User: A phenylalanine sits in a loop between two glycines, amid the strands and helical surface that form this site. The target is a cyclic nucleotide-binding domain-containing protein from Planctomycetota, and the binder is a nanobody.

Target: MRLAGTTFKEAGKEFPKGTVLFKEGDVGTEMYLINSGEVKLSRKTIHGNVVLATLGFGEFFGEMSVITNKPRTVTAETISDCRLNVISKDILETLITGNPLVALSILKKLVFRLEDTYDLIEDLYIKHVKQDKLRNVS

Starting nanobody: EVQLLESGGGEVQPGGSLRLSCAASGFTKYRYYDHWYRQAPGKQREWVSTINRYGDIEYAESVKGRFTISRDNAKNTLYLQMSSLRAEDTAVYYCARLGMFGYPDKVWGQGTLVTVKP

How do they meet?

Reply: CDR2 surrounds that residue, target Phe57. CDR1 lies along the helix carrying target Asp116, and CDR3 spans that helix and the strand carrying target Thr54. Numbering is sequential along each chain, with no antibody scheme. Every structure and outcome here comes from a computational prediction, and none is measured.

User: The first step is Asn52Phe in the binder. Asn52 rests against target Phe57 and hydrogen-bonds to its backbone. What happens?

Reply: The predicted loss is large, so the starting design remains the running best. The complex cannot be placed reliably, leaving the new contacts unknown. Phenylalanine cannot supply that hydrogen bond and may crowd the loop.

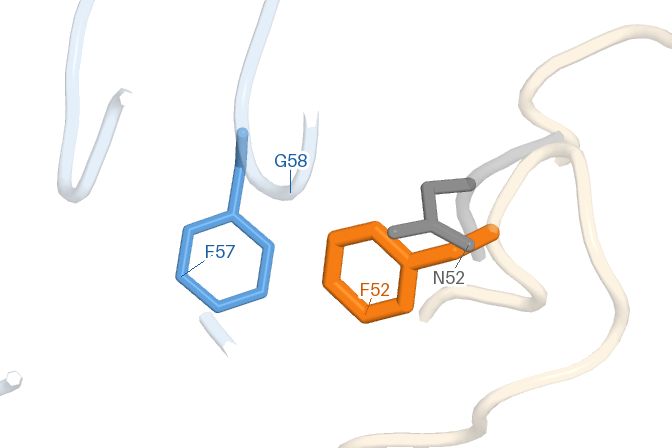
Asn52Phe, with the old side chain gray, the new one orange, and target Phe57 and Gly58 blue. Only one of the repeated predictions is pictured each time, with dashes for its possible hydrogen bonds; a bond that most other predictions lack is treated as absent in the text.

User: Binder Leu98 lies against target Glu38 and Thr54. How does Leu98Lys fare?

Reply: It ranks higher and becomes the running best. Lysine touches only Thr54, and binder Lys106 loses its salt bridge to Glu38. A positive charge near that acid may help, but the contacts do not explain the gain.

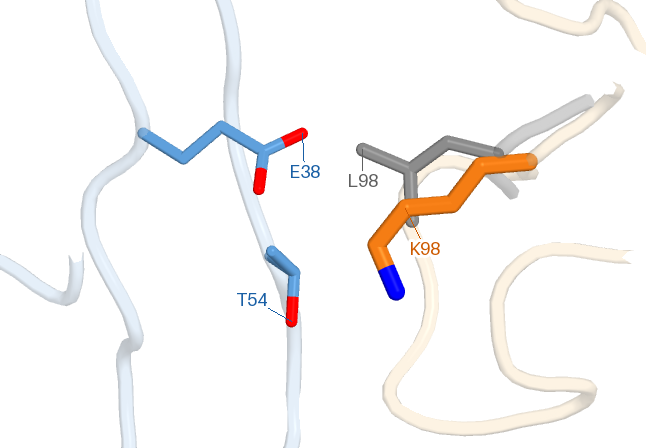
Leu98Lys beside target Glu38 and Thr54.

User: What about Thr28Ile, where the threonine touches target Asp119 and Asp123?

Reply: It comes out behind in the prediction and is dropped. Isoleucine makes no lasting contact, and neighboring contacts shift, with binder Lys29 reaching target Glu122 and binder Tyr30 trading target Asp116 for Asp123. A small polar group probably suits this acidic surface better.

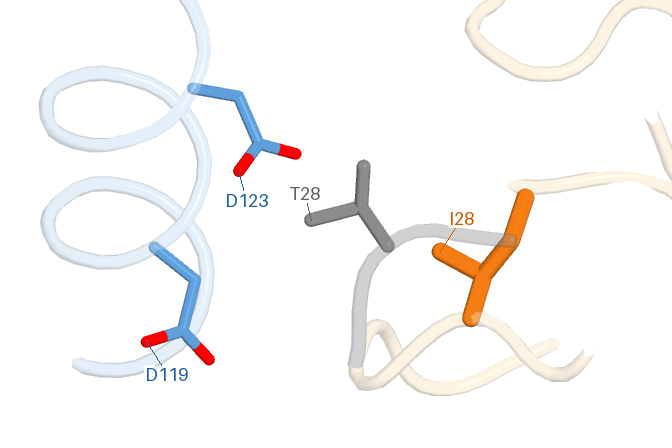
Thr28Ile with target Asp119 and Asp123.

User: Next is Tyr33Trp/Tyr103Phe. Binder Tyr33 hydrogen-bonds to target Glu59 and the Gly56 backbone, while binder Tyr103 grazes target Asp123 and Lys127.

Reply: The pair is predicted to be neutral and is not kept. Tryptophan lies against target Leu55, Gly56 and Glu59 and bonds to the Phe57 backbone, while the new phenylalanine finds no stable partner. The new contacts may offset the lost ones.

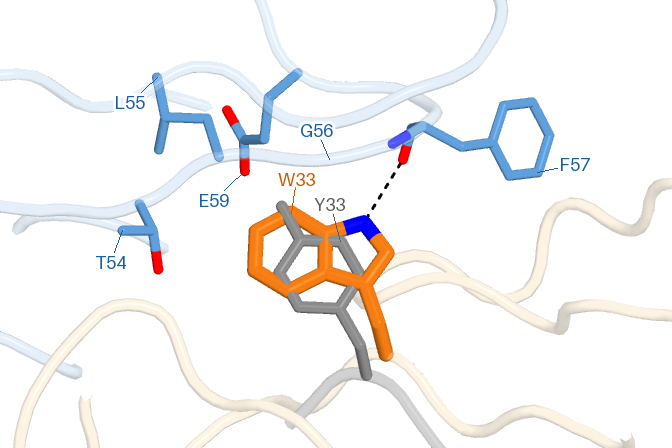
Tyr33Trp among target Leu55, Gly56, Phe57 and Glu59.

User: And Tyr54Arg/Lys98Tyr? Binder Tyr54 bonds to target Glu59 and touches Lys109 and Phe112; binder Lys98 meets target Thr54.

Reply: Together they rank far lower and are discarded. Arginine bonds to the target's Gly58 backbone but brings positive charge near Lys109, while the new tyrosine contacts target Glu38 and Thr54. Repulsion is plausible, though removing the charge at binder position 98 could also matter.

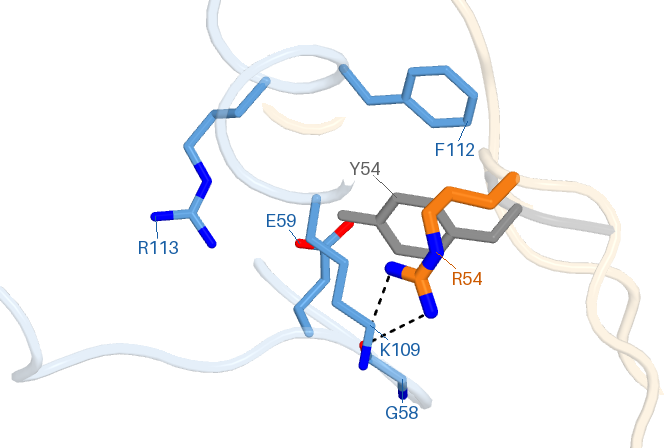
Tyr54Arg with target Gly58, Glu59, Lys109 and Phe112.

User: Binder Arg53 forms salt bridges with target Glu59 and Asp116, close to Arg113, and binder Thr28 still touches its two aspartates. What does Thr28Val/Arg53Gln do?

Reply: It brings a large predicted loss, so the running best stands. Glutamine keeps just a hydrogen bond to Glu59, and valine has no consistent contact. Losing the salt bridges probably hurts, but this step cannot separate the mutations.

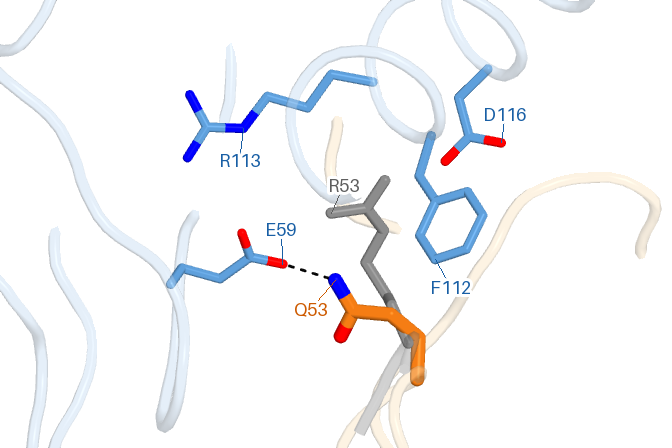
Arg53Gln with target Glu59, Arg113 and Asp116.

User: Binder Pro104 has no regular contact with the target. What comes of Pro104Ser?

Reply: It gives a predicted gain and joins Leu98Lys in the running best. Serine finds no regular partner either, but binder Lys98 now forms a salt bridge with target Glu38, the binder's Gly102 backbone bonds to target Thr54, and binder Tyr103 meets target Val51. Removing proline's constraint may let CDR3 settle along the strand.

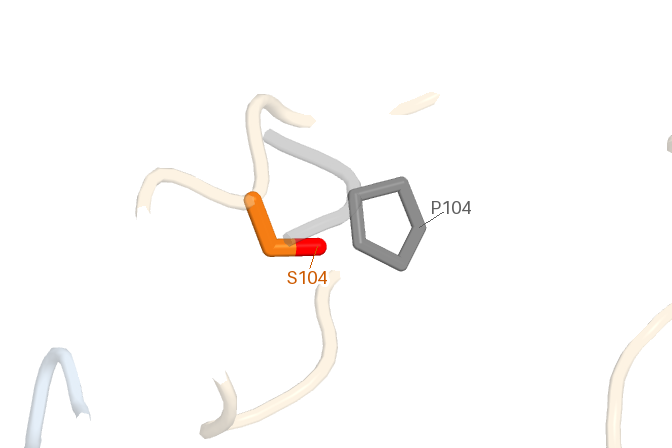
Pro104Ser, with no target residue near enough to draw.

User: With binder Lys98 now paired with target Glu38 and touching Thr54, how does Lys98Ser do?

Reply: It is predicted to be strongly deleterious, so lysine stays. Serine holds neither partner, and the recent contacts of binder Gly102 and Tyr103 disappear. A long, positive side chain here seems to anchor the loop.

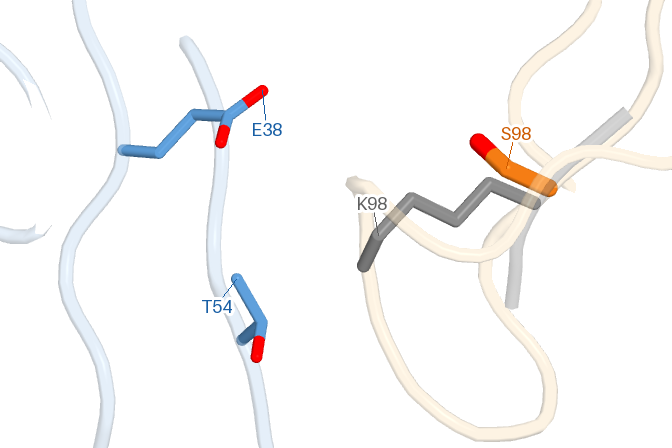
Lys98Ser with target Glu38 and Thr54.

User: Glu58Lys/Lys98Arg changes that same lysine along with binder Glu58, which leans on target Phe57. What follows?

Reply: The pair comes out ahead in the prediction, and both are carried forward. Binder Lys58 keeps the Phe57 contact and bonds to the backbone of target Asn35. Arginine retains the Glu38 bridge and bonds to the backbone of target Thr54, a residue that also gains bonds from the backbones of binder Gly102 and Tyr103. This richer network may explain the gain, though neither mutation can be credited alone.

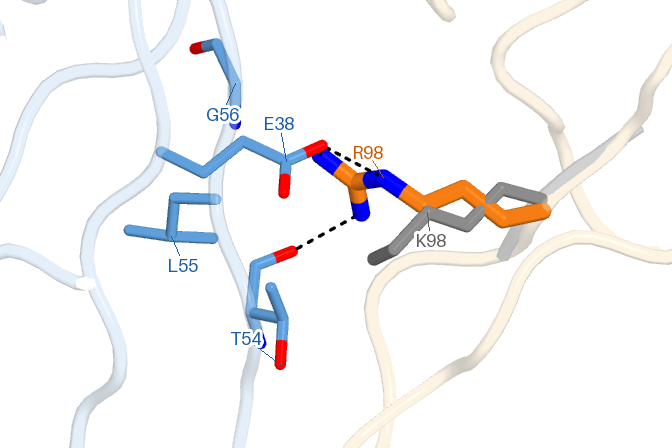
Lys98Arg beside target Glu38, Thr54, Leu55 and Gly56.

User: Binder Lys29 has a salt bridge to target Asp119. What about Lys29Asn?

Reply: It ranks about level, leaving the running best unchanged. Asparagine only brushes Asp119, which suggests that the bridge contributes little.

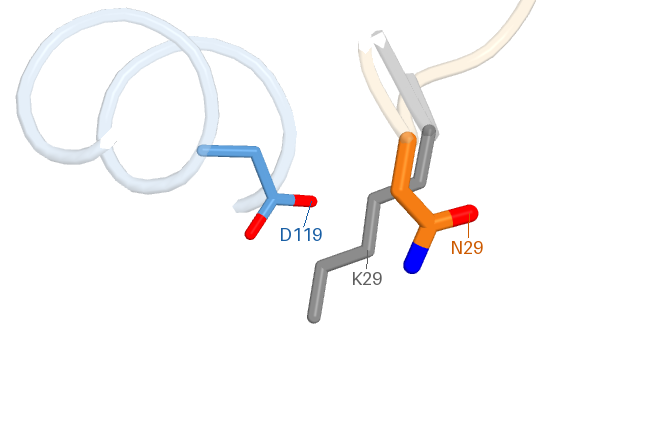
Lys29Asn with target Asp119.

User: And Arg53Tyr, at the binder arginine that links target Glu59 and Asp116?

Reply: That falls far behind in the prediction and is set aside. Tyrosine touches and hydrogen-bonds to Asp116, but both salt bridges vanish. As with glutamine, a neutral donor seems a poor substitute for positive charge between these acids.

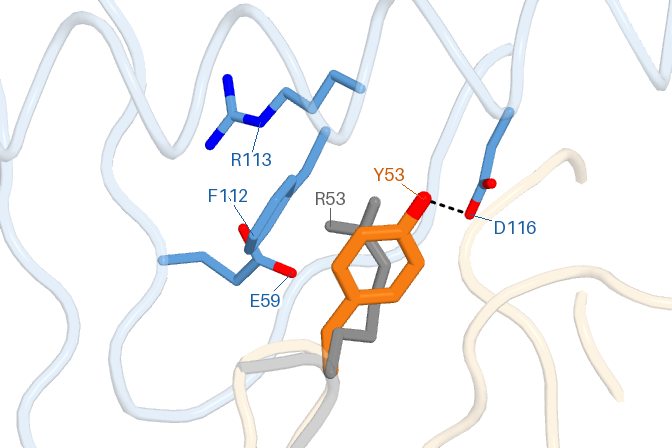
Arg53Tyr with target Glu59, Phe112 and Asp116.

User: Asn52Tyr returns to the binder asparagine bonded to the backbone of target Phe57. How does it rank?

Reply: Lower, so asparagine stays. Tyrosine touches Phe57 without the hydrogen bond, and binder Thr50 loses its contact there. Both aromatic replacements point toward a need for a compact polar residue.

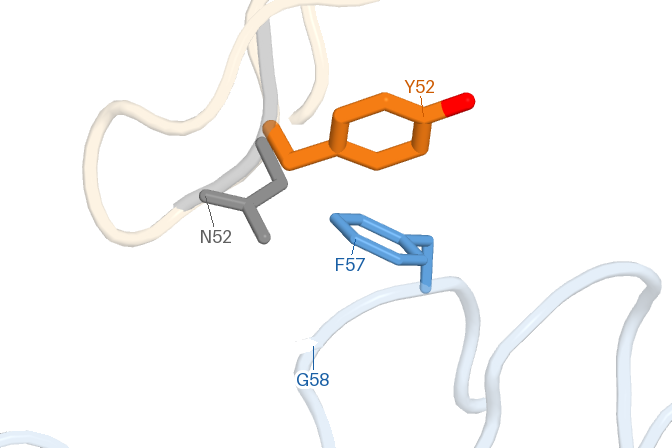
Asn52Tyr beside target Phe57 and Gly58.

User: Binder Arg31 forms salt bridges with target Glu115 and Asp116, lies against Phe112 and bonds to its backbone. What does Arg31Met give?

Reply: A large predicted loss, and it is not kept. Methionine has no persistent contact, and binder Tyr33 loses its bond to target Glu59. Length without charge or hydrogen-bond donors appears insufficient here.

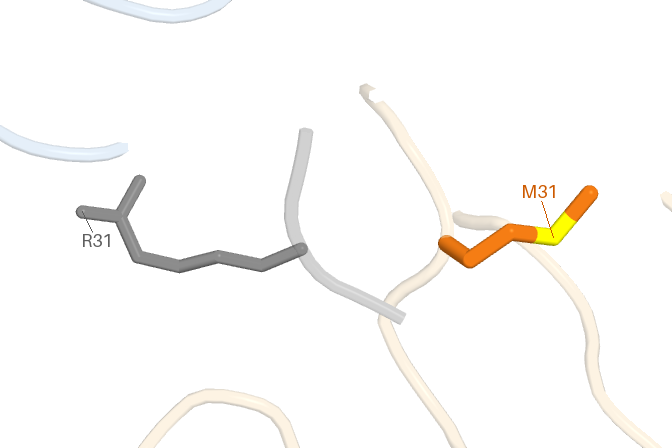
Arg31Met, with the old binder overlaid on the new pose and no target residue near enough to draw.

User: Binder Gly102 pairs backbone to backbone with target Leu52 and Thr54. How about Gly102Trp?

Reply: The prediction is essentially unchanged, and glycine is retained. Tryptophan preserves the pairing and adds contacts with target Leu52 and Leu120. There is apparently room for bulk, but little reward.

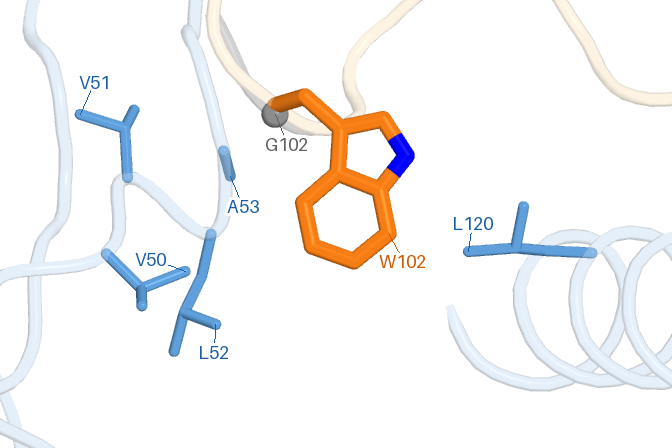
Gly102Trp with target Val51, Leu52, Ala53 and Leu120.

User: What of Lys58Tyr, where the lysine touches target Phe57 and bonds to the Asn35 backbone?

Reply: It ranks far lower and is dropped. Tyrosine rests against target Met1 and Phe57 but lacks the Asn35 bond, and binder Asn52 no longer packs against Phe57. A flexible donor probably fits this edge better than a ring.

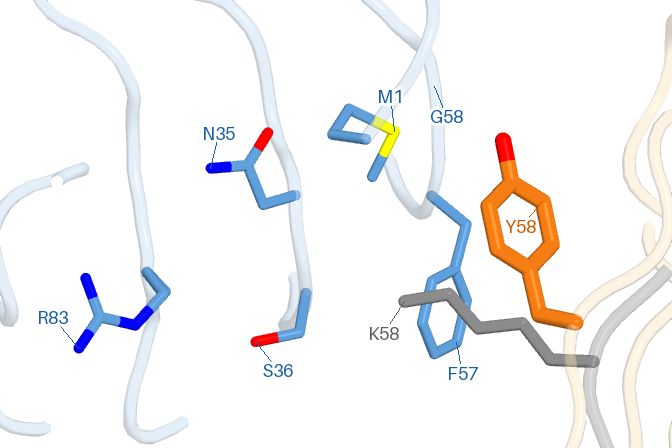
Lys58Tyr among target Met1, Asn35 and Phe57.

User: Gly102Gln revisits the glycine paired with target Leu52 and Thr54. What is the result?

Reply: It is predicted to be deleterious, so glycine remains. The pairing is lost, glutamine merely skims target Leu120, Asp123 and Lys127, and binder Tyr103 loses its strand contacts. That disruption likely accounts for the loss, although size alone cannot be its cause, since tryptophan fits.

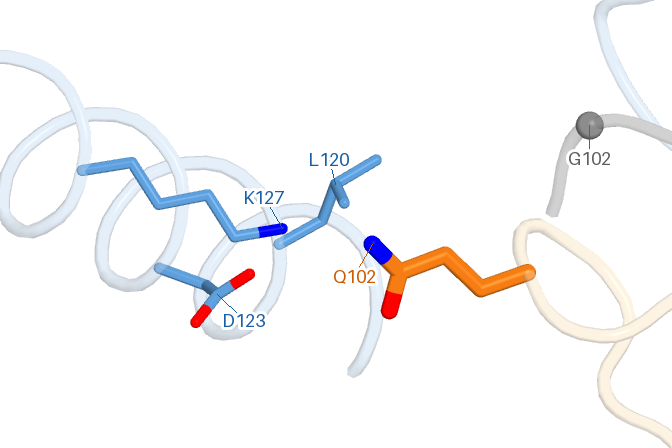
Gly102Gln with target Leu120, Asp123 and Lys127, the old binder overlaid on the new pose.

User: And Arg31Asp/Thr50Asp? Binder Arg31 engages target Phe112, Glu115 and Asp116, while binder Thr50 touches target Phe57.

Reply: The predicted loss is large, and neither is adopted. Binder Asp50 still touches Phe57, but binder Asp31 replaces the salt bridges with negative charge beside Asp116. Given the methionine result, losing arginine is the likelier cause, though the other mutation is untested alone.

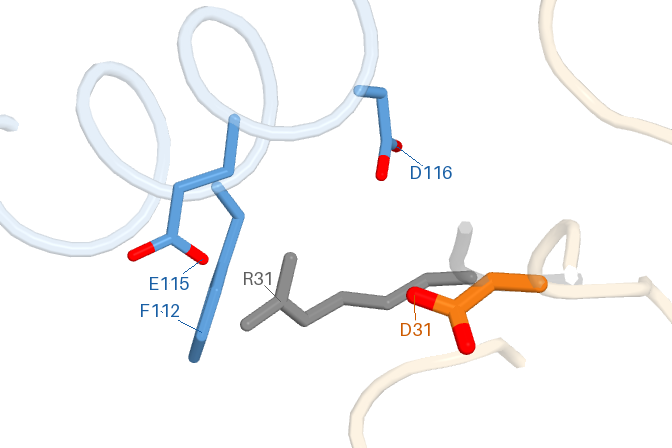
Arg31Asp with target Phe112, Glu115 and Asp116.

User: Which design is best overall?

Reply: The one carrying Glu58Lys/Leu98Arg/Pro104Ser, which ranks far higher than the start and has a confidently predicted interface.

Its sequence is: EVQLLESGGGEVQPGGSLRLSCAASGFTKYRYYDHWYRQAPGKQREWVSTINRYGDIKYAESVKGRFTISRDNAKNTLYLQMSSLRAEDTAVYYCARRGMFGYSDKVWGQGTLVTVKP

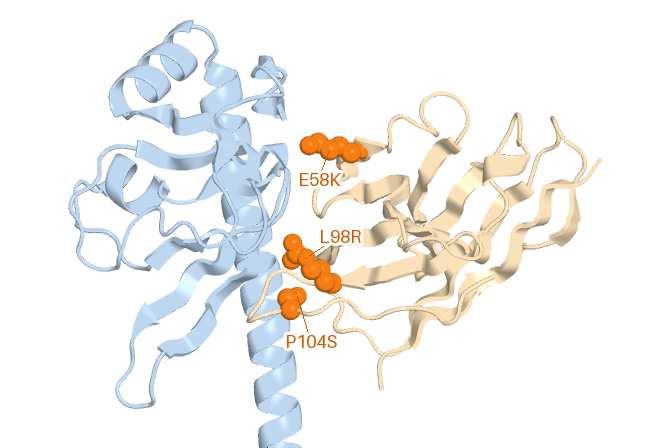
The final complex, with the target pale blue, the binder pale orange, and side chains that differ from the start as orange spheres.

User: What does this target want from a binder?

Reply: The predictions favor long, positive side chains at particular acids: binder Arg31 at target Glu115 and Asp116, binder Arg53 between target Glu59 and Asp116, and arginine or lysine at binder position 98 facing target Glu38. The bridge to target Asp119 appears dispensable.

Around target Phe57, they favor side chains that bond to the target's backbone, namely the binder's compact Asn52 and flexible Lys58. In CDR3, they favor backbone pairing with target Leu52 and Thr54, and serine over proline at binder position 104.

In the binder, the predictions argue against aromatic rings at 52, 53 and 58, removing the positive charge at 31, 53 or 98, isoleucine at 28, and glutamine at 102. Extra bulk can be tolerated, as with tryptophan at 102, but added contact alone brings no predicted gain there.